# Shaping a nanobody interface on NrdH-redoxin

A phenylalanine, carried on a loop, is the most distinctive residue of the site studied here on NrdH-redoxin from Micromonospora. Beside it lie a helix and a strand, and the binder that faces them is a nanobody (VHH) of 120 residues. All structures and binding effects described are computed, not measured, and may be mistaken.

Target sequence: MITKLFTFGYGQTCPFTGRKLDDHYATITAATEAECTALMVNLFGAGWAFPYDTPEAAGVDRFGLTEHLRLTVGPAADASREAP

Starting nanobody: QVQLQESGGGLVQPGGSLRLSCTASESTSRIYLMGWYRQISGKERELVARILLQEGMTDYSDSVKGRFTITRDNTKNTVYLQMNSLKRGDTAVYYCNANELGAGSVQDIWGQGTQVTVSS

Here is the predicted structure of the unmutated complex.
Amino acid sequence: MITKLFTFGYGQTCPFTGRKLDDHYATITAATEAECTALMVNLFGAGWAFPYDTPEAAGVDRFGLTEHLRLTVGPAADASREAP
Amino acid sequence: QVQLQESGGGLVQPGGSLRLSCTASESTSRIYLMGWYRQISGKERELVARILLQEGMTDYSDSVKGRFTITRDNTKNTVYLQMNSLKRGDTAVYYCNANELGAGSVQDIWGQGTQVTVSS
């Protein structure tokens, strides 16, 4: 399982809440980095600013960032049953 | 293959209420978002409401805010759409949707659709 932190782009708003996300980040956990990115793009589009491996790298404490979303999607139970 | 089973549509008078249900055929942590879309005759399918299953965040179209409520019961793999204060303009086929994380991509899963008709 891989955990990534995604900061949001300047002026970006949450499609779910309407909240401005300037000082926020999302924490996404999935089997691969590609899956983390796919979830982020599906939920928020491609407008996020940058992915990071750790809270320290993202500057969570340095910049006082607030976690907007924490999402975990487990590994596939049977990859042969995934849709094409 | 995950399938969505919808219920609860029908005929109702203006001002009335209906409750739609949608159940995913199997429990899976790979479905993270569920919701409802509708197709008004002659128009494109449009979002009605959706909910993030883990966090419970909701997104409503402006046309239904304050009248419709989406909720989830994760123990039953089910989402509900409570539709109150129904108007003739809400007449449509309502489709349940789920987003499933596949191998490297997100896939849409659609229900068969259920007719909601608001008429006196």

Numbering is sequential along each chain and follows no antibody scheme. In the starting model, CDR2 and the binder's Leu33 gather around target Phe16. Tyr32 of CDR1 lies between the target's helix (Leu39, Asn42, Leu43) and strand (Leu71, Val73), Arg30 forms a salt bridge with target Glu35, and CDR3 rests against the helix. Every replacement is in the binder, and each mutant is compared with the parent sequence, the best design up to that point.

## 1. E55I+L101V

Predicted affinity rises, and this mutant becomes the parent sequence. In CDR2, Ile55 gives up the glutamate's contact with target Leu69 and its hydrogen bond to the Arg70 backbone, lying against Leu71 instead. In CDR3, the shorter Val101 keeps target Glu35 and Val73 but no longer reaches Leu39. Binder Ser29 also gains hydrogen bonding to the target's Gly74 backbone. A nonpolar side chain plausibly suits the strand's leucines, but neither replacement can be credited alone.

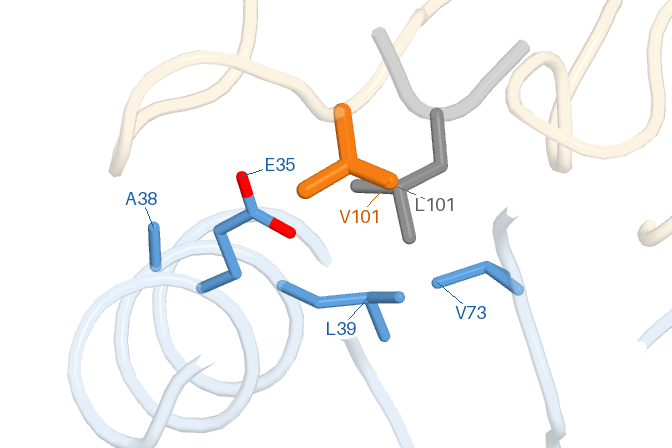
L101V beside Glu35, Ala38, Leu39 and Val73, with the old side chain gray, the new one orange and target residues blue. Throughout, dashed lines are the polar contacts of just the one model drawn; the text follows the consensus of the predictions, so the two can differ.

## 2. R50W+I55F

This pair is expected to hurt badly. Arg50 of CDR2 lies against target Phe16 and Ile55 against Leu71, but with aromatic rings at both positions the model finds no reliable binding mode. The rings may be too bulky or rigid for these spaces.

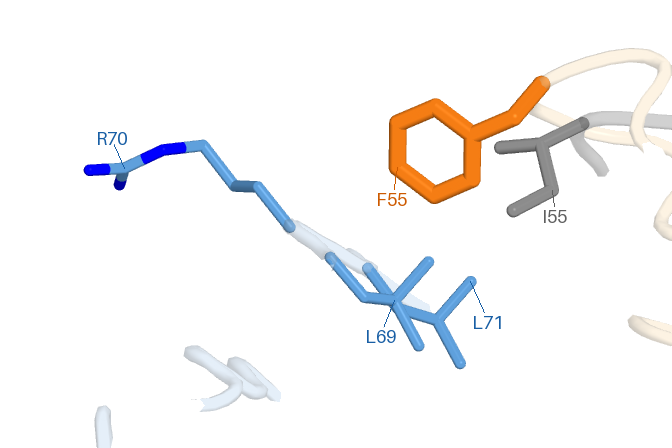
I55F near target Leu69, Arg70 and Leu71.

## 3. Y32F

The modelled interaction is essentially unchanged, so Tyr32 stays. Removing the hydroxyl costs the hydrogen bond to target Asn42, and the ring leaves Val73, though it still covers Leu39 and Leu43 and rests against Asn42. That hydrogen bond appears dispensable in this setting.

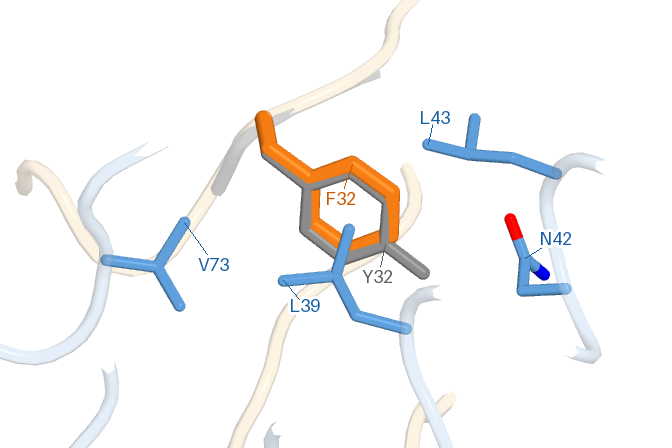
Y32F among target Leu39, Asn42, Leu43 and Val73.

## 4. R30L+R50Y+N99A

Predicted affinity falls steeply, and the complex can no longer be placed with confidence. Leucine cannot maintain Arg30's salt bridge to target Glu35, tyrosine changes the surface offered to Phe16, and alanine shortens a CDR3 residue that only grazes Asn42. Losing either arginine could be responsible.

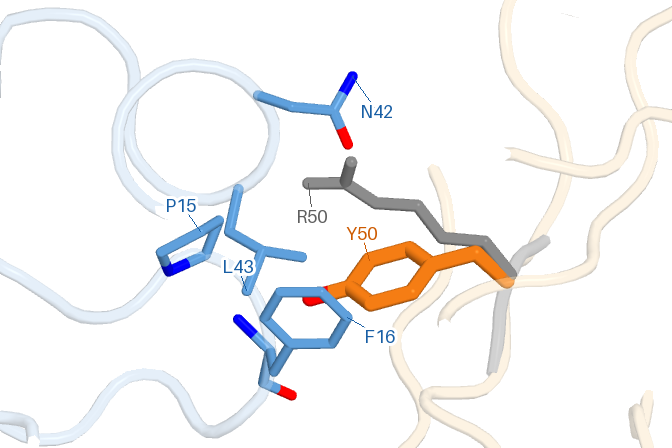
R50Y near target Pro15, Phe16, Asn42 and Leu43, with the mutant laid onto the parent's pose.

## 5. N99L+V101H+A103R

These CDR3 replacements are expected to hurt severely, and they leave the binding mode uncertain. In the parent sequence, Asn99 skims target Asn42, Val101 sits against Glu35 and Val73, and the Ala103 backbone bonds to Glu35. Histidine and arginine may crowd this close approach, however attractive a positive charge beside a glutamate might seem.

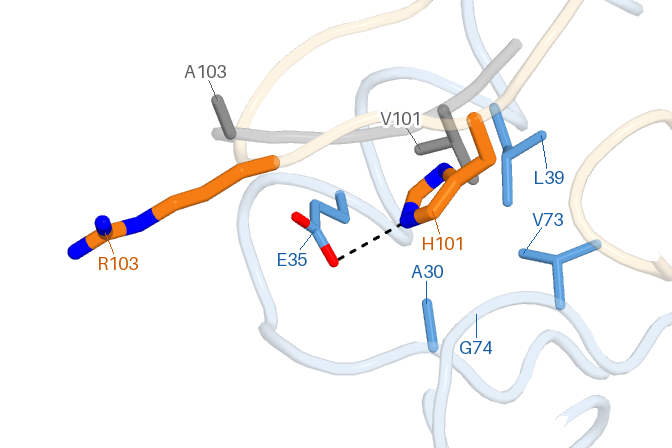
V101H and A103R near target Ala30, Glu35, Leu39, Val73 and Gly74.

## 6. R30K+M57S+V101R

The modelled interaction gets far weaker, with no dependable arrangement of the two chains. Lysine retains the charge of Arg30 but not its broad hydrogen-bonding group. Serine removes most of the CDR2 side chain that covers target Phe16 and Thr17, while arginine puts a long, charged group in Val101's place. Their effects cannot be separated.

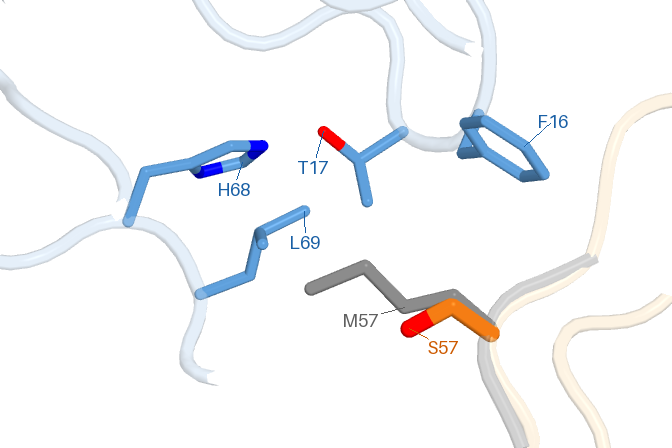
M57S near target Phe16, Thr17, His68 and Leu69, with the mutant superposed on the parent's pose.

## 7. M57F+D59S+G104I

Predicted affinity holds about level, and the parent sequence is retained. In CDR2, Phe57 covers target Phe16 and Thr17 as methionine does, and Ser59 still meets Phe16, suggesting some freedom at both positions. In CDR3, Ile104 merely brushes target Ala38, and the backbone bonds from positions 103 and 104 to Glu35 disappear. New contacts from binder Arg30 to Val73 and Gly74 may compensate.

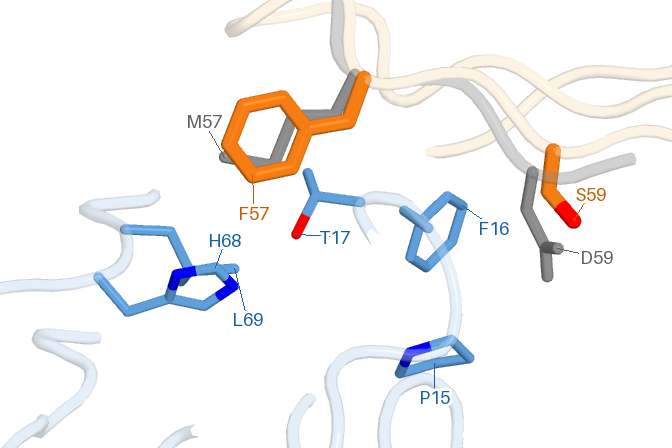
M57F and D59S around target Pro15, Phe16, Thr17, His68 and Leu69.

## 8. L33W

The tryptophan is expected to hurt and is not kept. It touches the same target residues as leucine, Phe16 and Leu43, but binder Arg50 and Leu52 both lose Phe16, and Leu52 shifts from Leu43 to Leu71. In this background the large ring seems to displace its neighbours without reaching anything new.

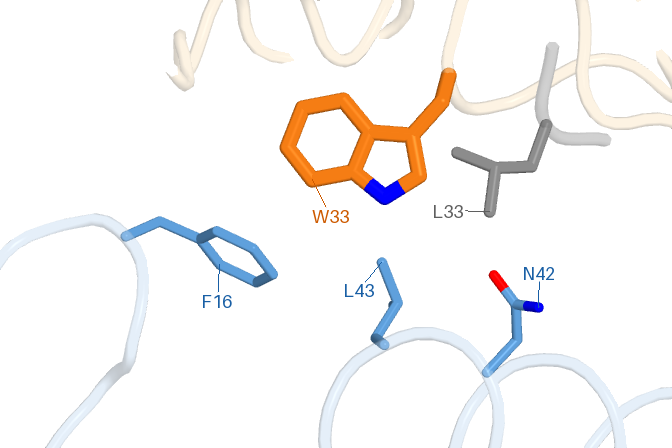
L33W beside target Phe16, Asn42 and Leu43.

## 9. Y32F+L33W+G102V

The modelled interaction gets stronger, and all three replacements enter the parent sequence. Trp33 again lies on target Phe16 and Leu43, while Arg50 and Leu52 lose Phe16. Phe32, however, now leaves Asn42 and Leu43 for the strand, contacting Leu71, Thr72 and Val73 as well as Leu39. Val102 makes no persistent contact, where glycine only grazed Glu35.

Neither CDR1 replacement helps by itself. The two rings may fit better together, or Val102 may act indirectly by shaping CDR3.

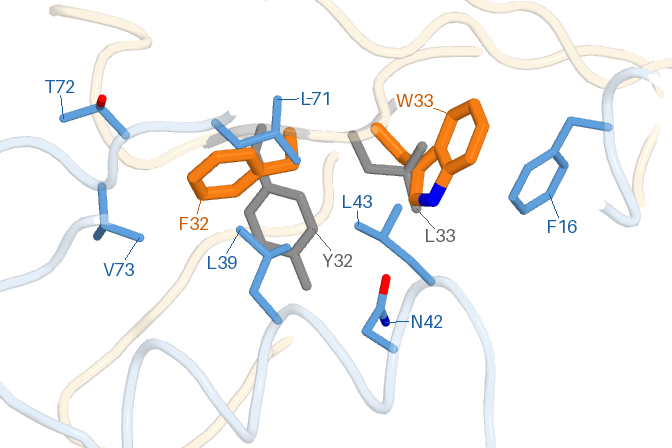
Y32F and L33W among target Phe16, Leu39, Asn42, Leu43, Leu71, Thr72 and Val73.

## 10. W33Y+V101I

Predicted affinity drops sharply. Tyr33 preserves contact with target Phe16 and Leu43, and Ile101 even adds Leu39 to Glu35 and Val73. Yet binder Phe32 loses Leu71 and Thr72, and Leu52 loses Leu43. Either replacement could be disturbing the fit of its neighbours, a cost that the added contact does not repay.

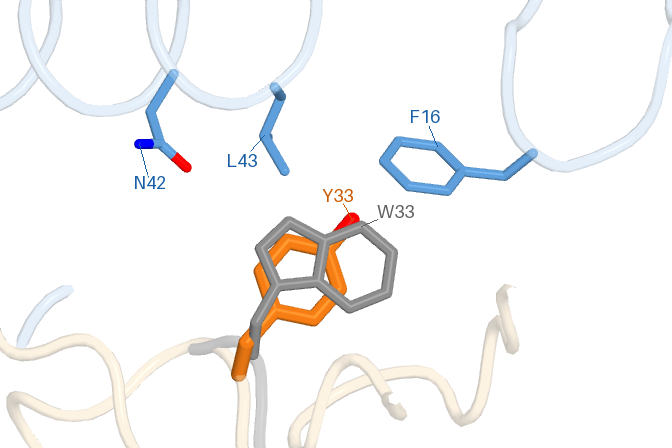
W33Y next to target Phe16, Asn42 and Leu43.

## 11. F32Y

Restoring the hydroxyl weakens the modelled interaction. Tyr32 regains its hydrogen bond to target Asn42 and returns to Leu43, but abandons Leu71, Thr72 and Val73. This mutant isolates position 32: with Trp33 and Val102 present, phenylalanine is preferred, perhaps because a wholly nonpolar ring shares the space better with tryptophan.

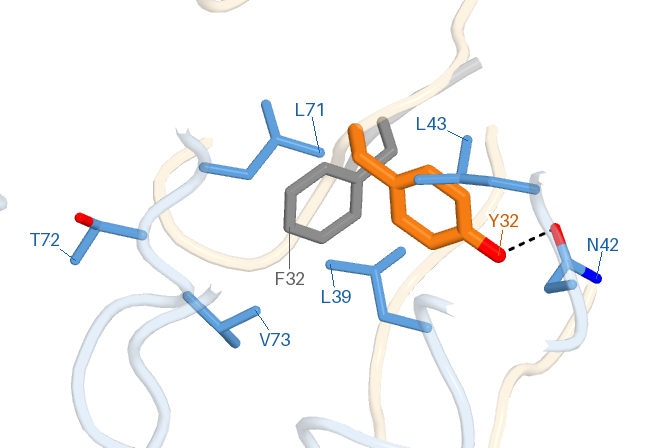
F32Y between target Leu39, Asn42 and Leu43 on the helix and Leu71, Thr72 and Val73 on the strand.

## 12. F32M+V101T

A large fall in predicted affinity follows. Met32 contacts only the target's helix, at Leu39, Asn42 and Leu43, and loses the strand. Thr101 resembles valine in shape but trades a methyl for a hydroxyl, keeping Glu35 and losing Val73. Both replacements thus withdraw nonpolar cover from the strand, which may explain the result.

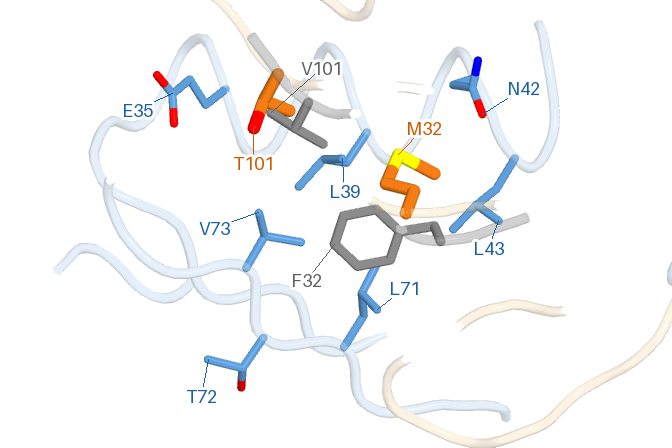
F32M and V101T near target Glu35, Leu39, Asn42, Leu43, Leu71, Thr72 and Val73.

## 13. S29M+R30E+N99F

This combination is expected to hurt greatly, and no trustworthy complex emerges. Glu30 turns the salt bridge with target Glu35 into a likely repulsion and replaces an arginine that also contacts Val73, Gly74 and Ala76. Added bulk could contribute too, either at Ser29, whose backbone bonds to Gly74, or at Asn99 beside Asn42.

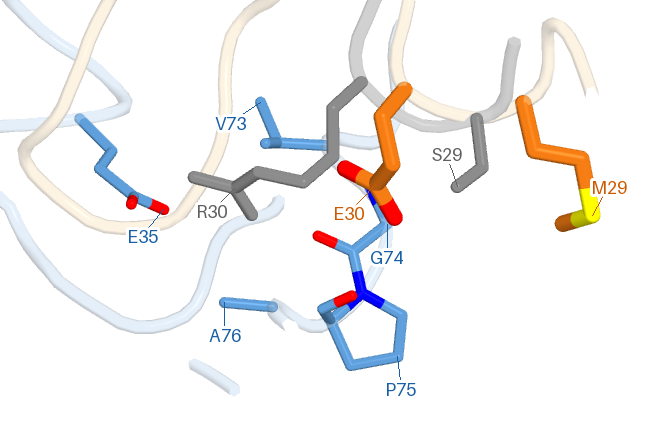
R30E and S29M near target Glu35, Val73, Gly74, Pro75 and Ala76, with the mutant placed on the parent's pose.

## 14. Q54R+D59I

The modelled interaction becomes much weaker and the nanobody's position is left unresolved. Gln54 of CDR2 lies on target Leu71 and bonds to the Thr72 backbone, while Asp59 borders Phe16. Arginine may fit poorly along a strand that carries its own Arg70, or the branched isoleucine may sit badly beside the ring.

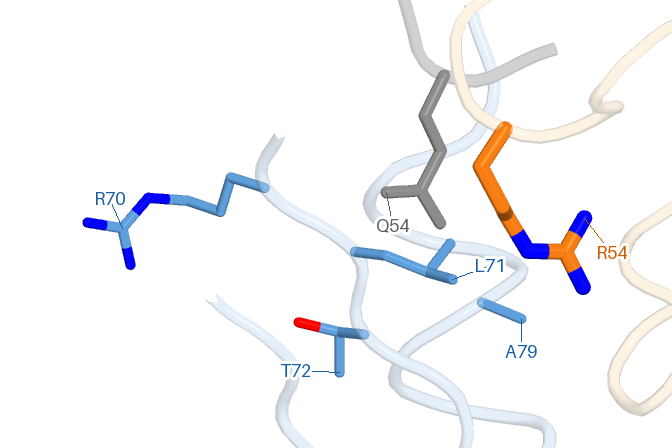
Q54R near target Arg70, Leu71, Thr72 and Ala79.

## 15. V101S+G104K+V106I

Predicted affinity declines heavily. Ser101 scarcely reaches target Glu35 and Val73, Lys104 only skims Ala38 and forms no salt bridge, and Ile106 keeps Asn42 but loses Ala38. Binder Arg30 and Phe32 also shed contacts with the strand, so a looser CDR3 may be unsettling CDR1.

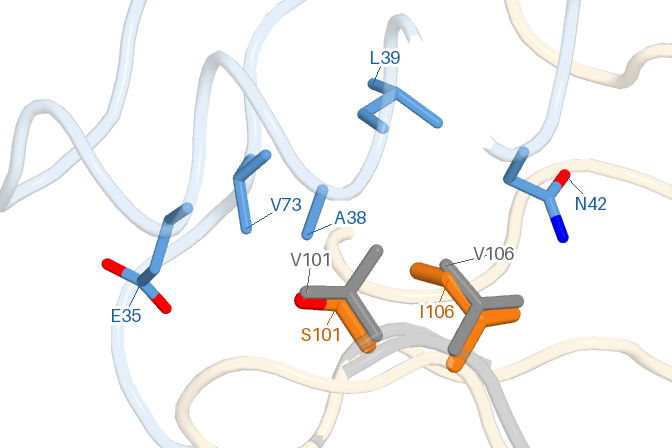
V106I and V101S near target Glu35, Ala38, Leu39, Asn42 and Val73.

## 16. N99K

The lysine is expected to help, and it is carried into the parent sequence. Like asparagine, it makes only glancing contact with target Asn42, so its own contacts do not explain the gain. Around it, binder Trp33 acquires a hydrogen bond to Asn42, Phe32 meets the same residue, and Met57 reaches Leu69, while Arg30 releases Val73 and Gly74. The benefit probably comes from an indirect resettling of the interface.

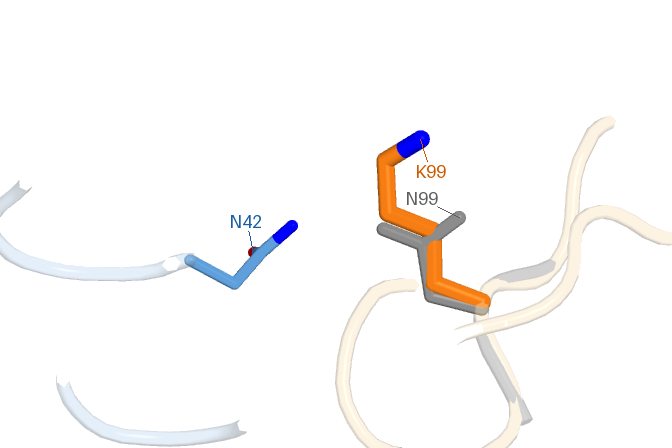
N99K beside target Asn42, with the old binder laid onto the new pose.

## 17. W33R+K99E+G104D

The modelled interaction weakens drastically. Arg33 still hydrogen-bonds to target Asn42 but no longer covers Phe16 or Leu43, which suggests that the bond cannot substitute for the ring. Glu99 reverses the lysine's charge and remains marginal to Asn42, while Asp104 loses the backbone bond to Glu35. New strand contacts from binder Gln54 and Ile55 do not make up the difference.

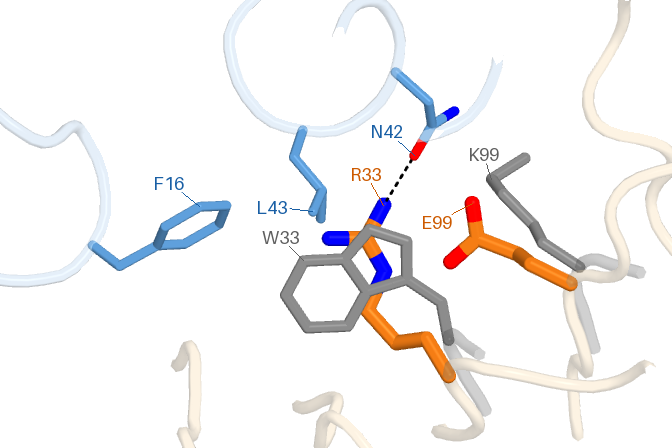
W33R and K99E near target Phe16, Asn42 and Leu43.

## 18. S29D+G104E

Predicted affinity hardly moves, and the parent sequence stands. Asp29 keeps the backbone bond to target Gly74 and adds contact with Gly74 and Pro75. Glu104 retains its backbone bond to Glu35, rests on Ala34 and Glu35, and hydrogen-bonds to target Thr32, although binder Ala103 loses its bond to Glu35. The cost of placing acids near that glutamate may offset the new contacts.

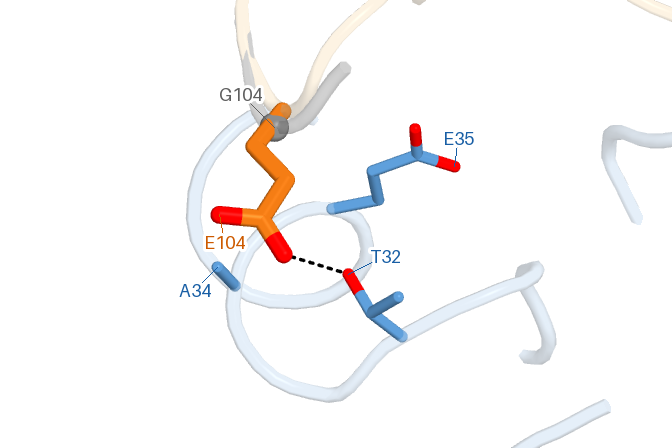
G104E beside target Thr32, Ala34 and Glu35.

## The resulting design and what the site favors

The best design is mutant 16, which carries Y32F+L33W+E55I+N99K+L101V+G102V. Its predicted affinity is far higher than that of the starting nanobody, and its interface is modelled with confidence.

Final sequence: QVQLQESGGGLVQPGGSLRLSCTASESTSRIFWMGWYRQISGKERELVARILLQIGMTDYSDSVKGRFTITRDNTKNTVYLQMNSLKRGDTAVYYCNAKEVVAGSVQDIWGQGTQVTVSS

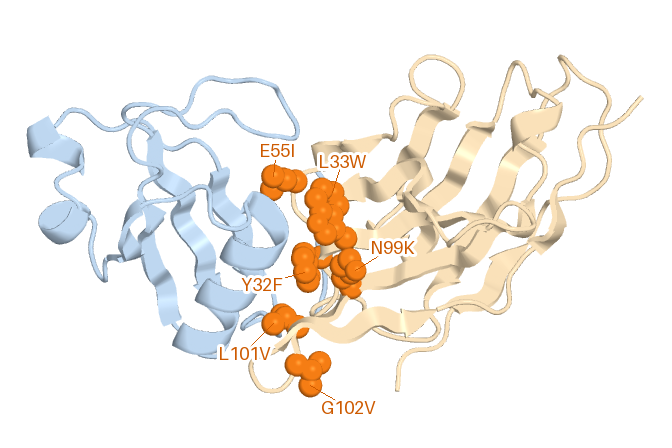
The whole final complex, with the target pale blue, the binder pale orange and side chains that differ from the start as orange spheres.

The predictions favor nonpolar cover from target Phe16 across Leu39 and Leu43 to the strand, with Phe32 and Trp33 of the binder at the centre. In the final model, Phe32 rests on Leu39 and Asn42, while Trp33 spans Phe16 and Leu43 and hydrogen-bonds to Asn42. Tryptophan is favored only in combination, here with Phe32 and Val102. CDR2 extends the cover through Leu52 and Gln54 on Leu71, Ile55 on Leu69, and a sizeable nonpolar residue at 57, methionine or phenylalanine, on Phe16.

Near target Glu35, the models favor a compact valine at 101, with the backbones of Ala103 and Gly104 bonding to the carboxylate. The Ser29 backbone holds target Gly74, and lysine is preferred to asparagine at 99.

Polar residues at 101, aromatics at 50 and any replacement of Arg30 are best avoided, since they occur only in mutants predicted to bind much more weakly. These warnings rest on combined replacements, and Arg30's salt bridge is absent from the final model. Above all, the predictions argue against trading nonpolar coverage for a hydrogen bond, or adding a contact that pushes its neighbours out of place.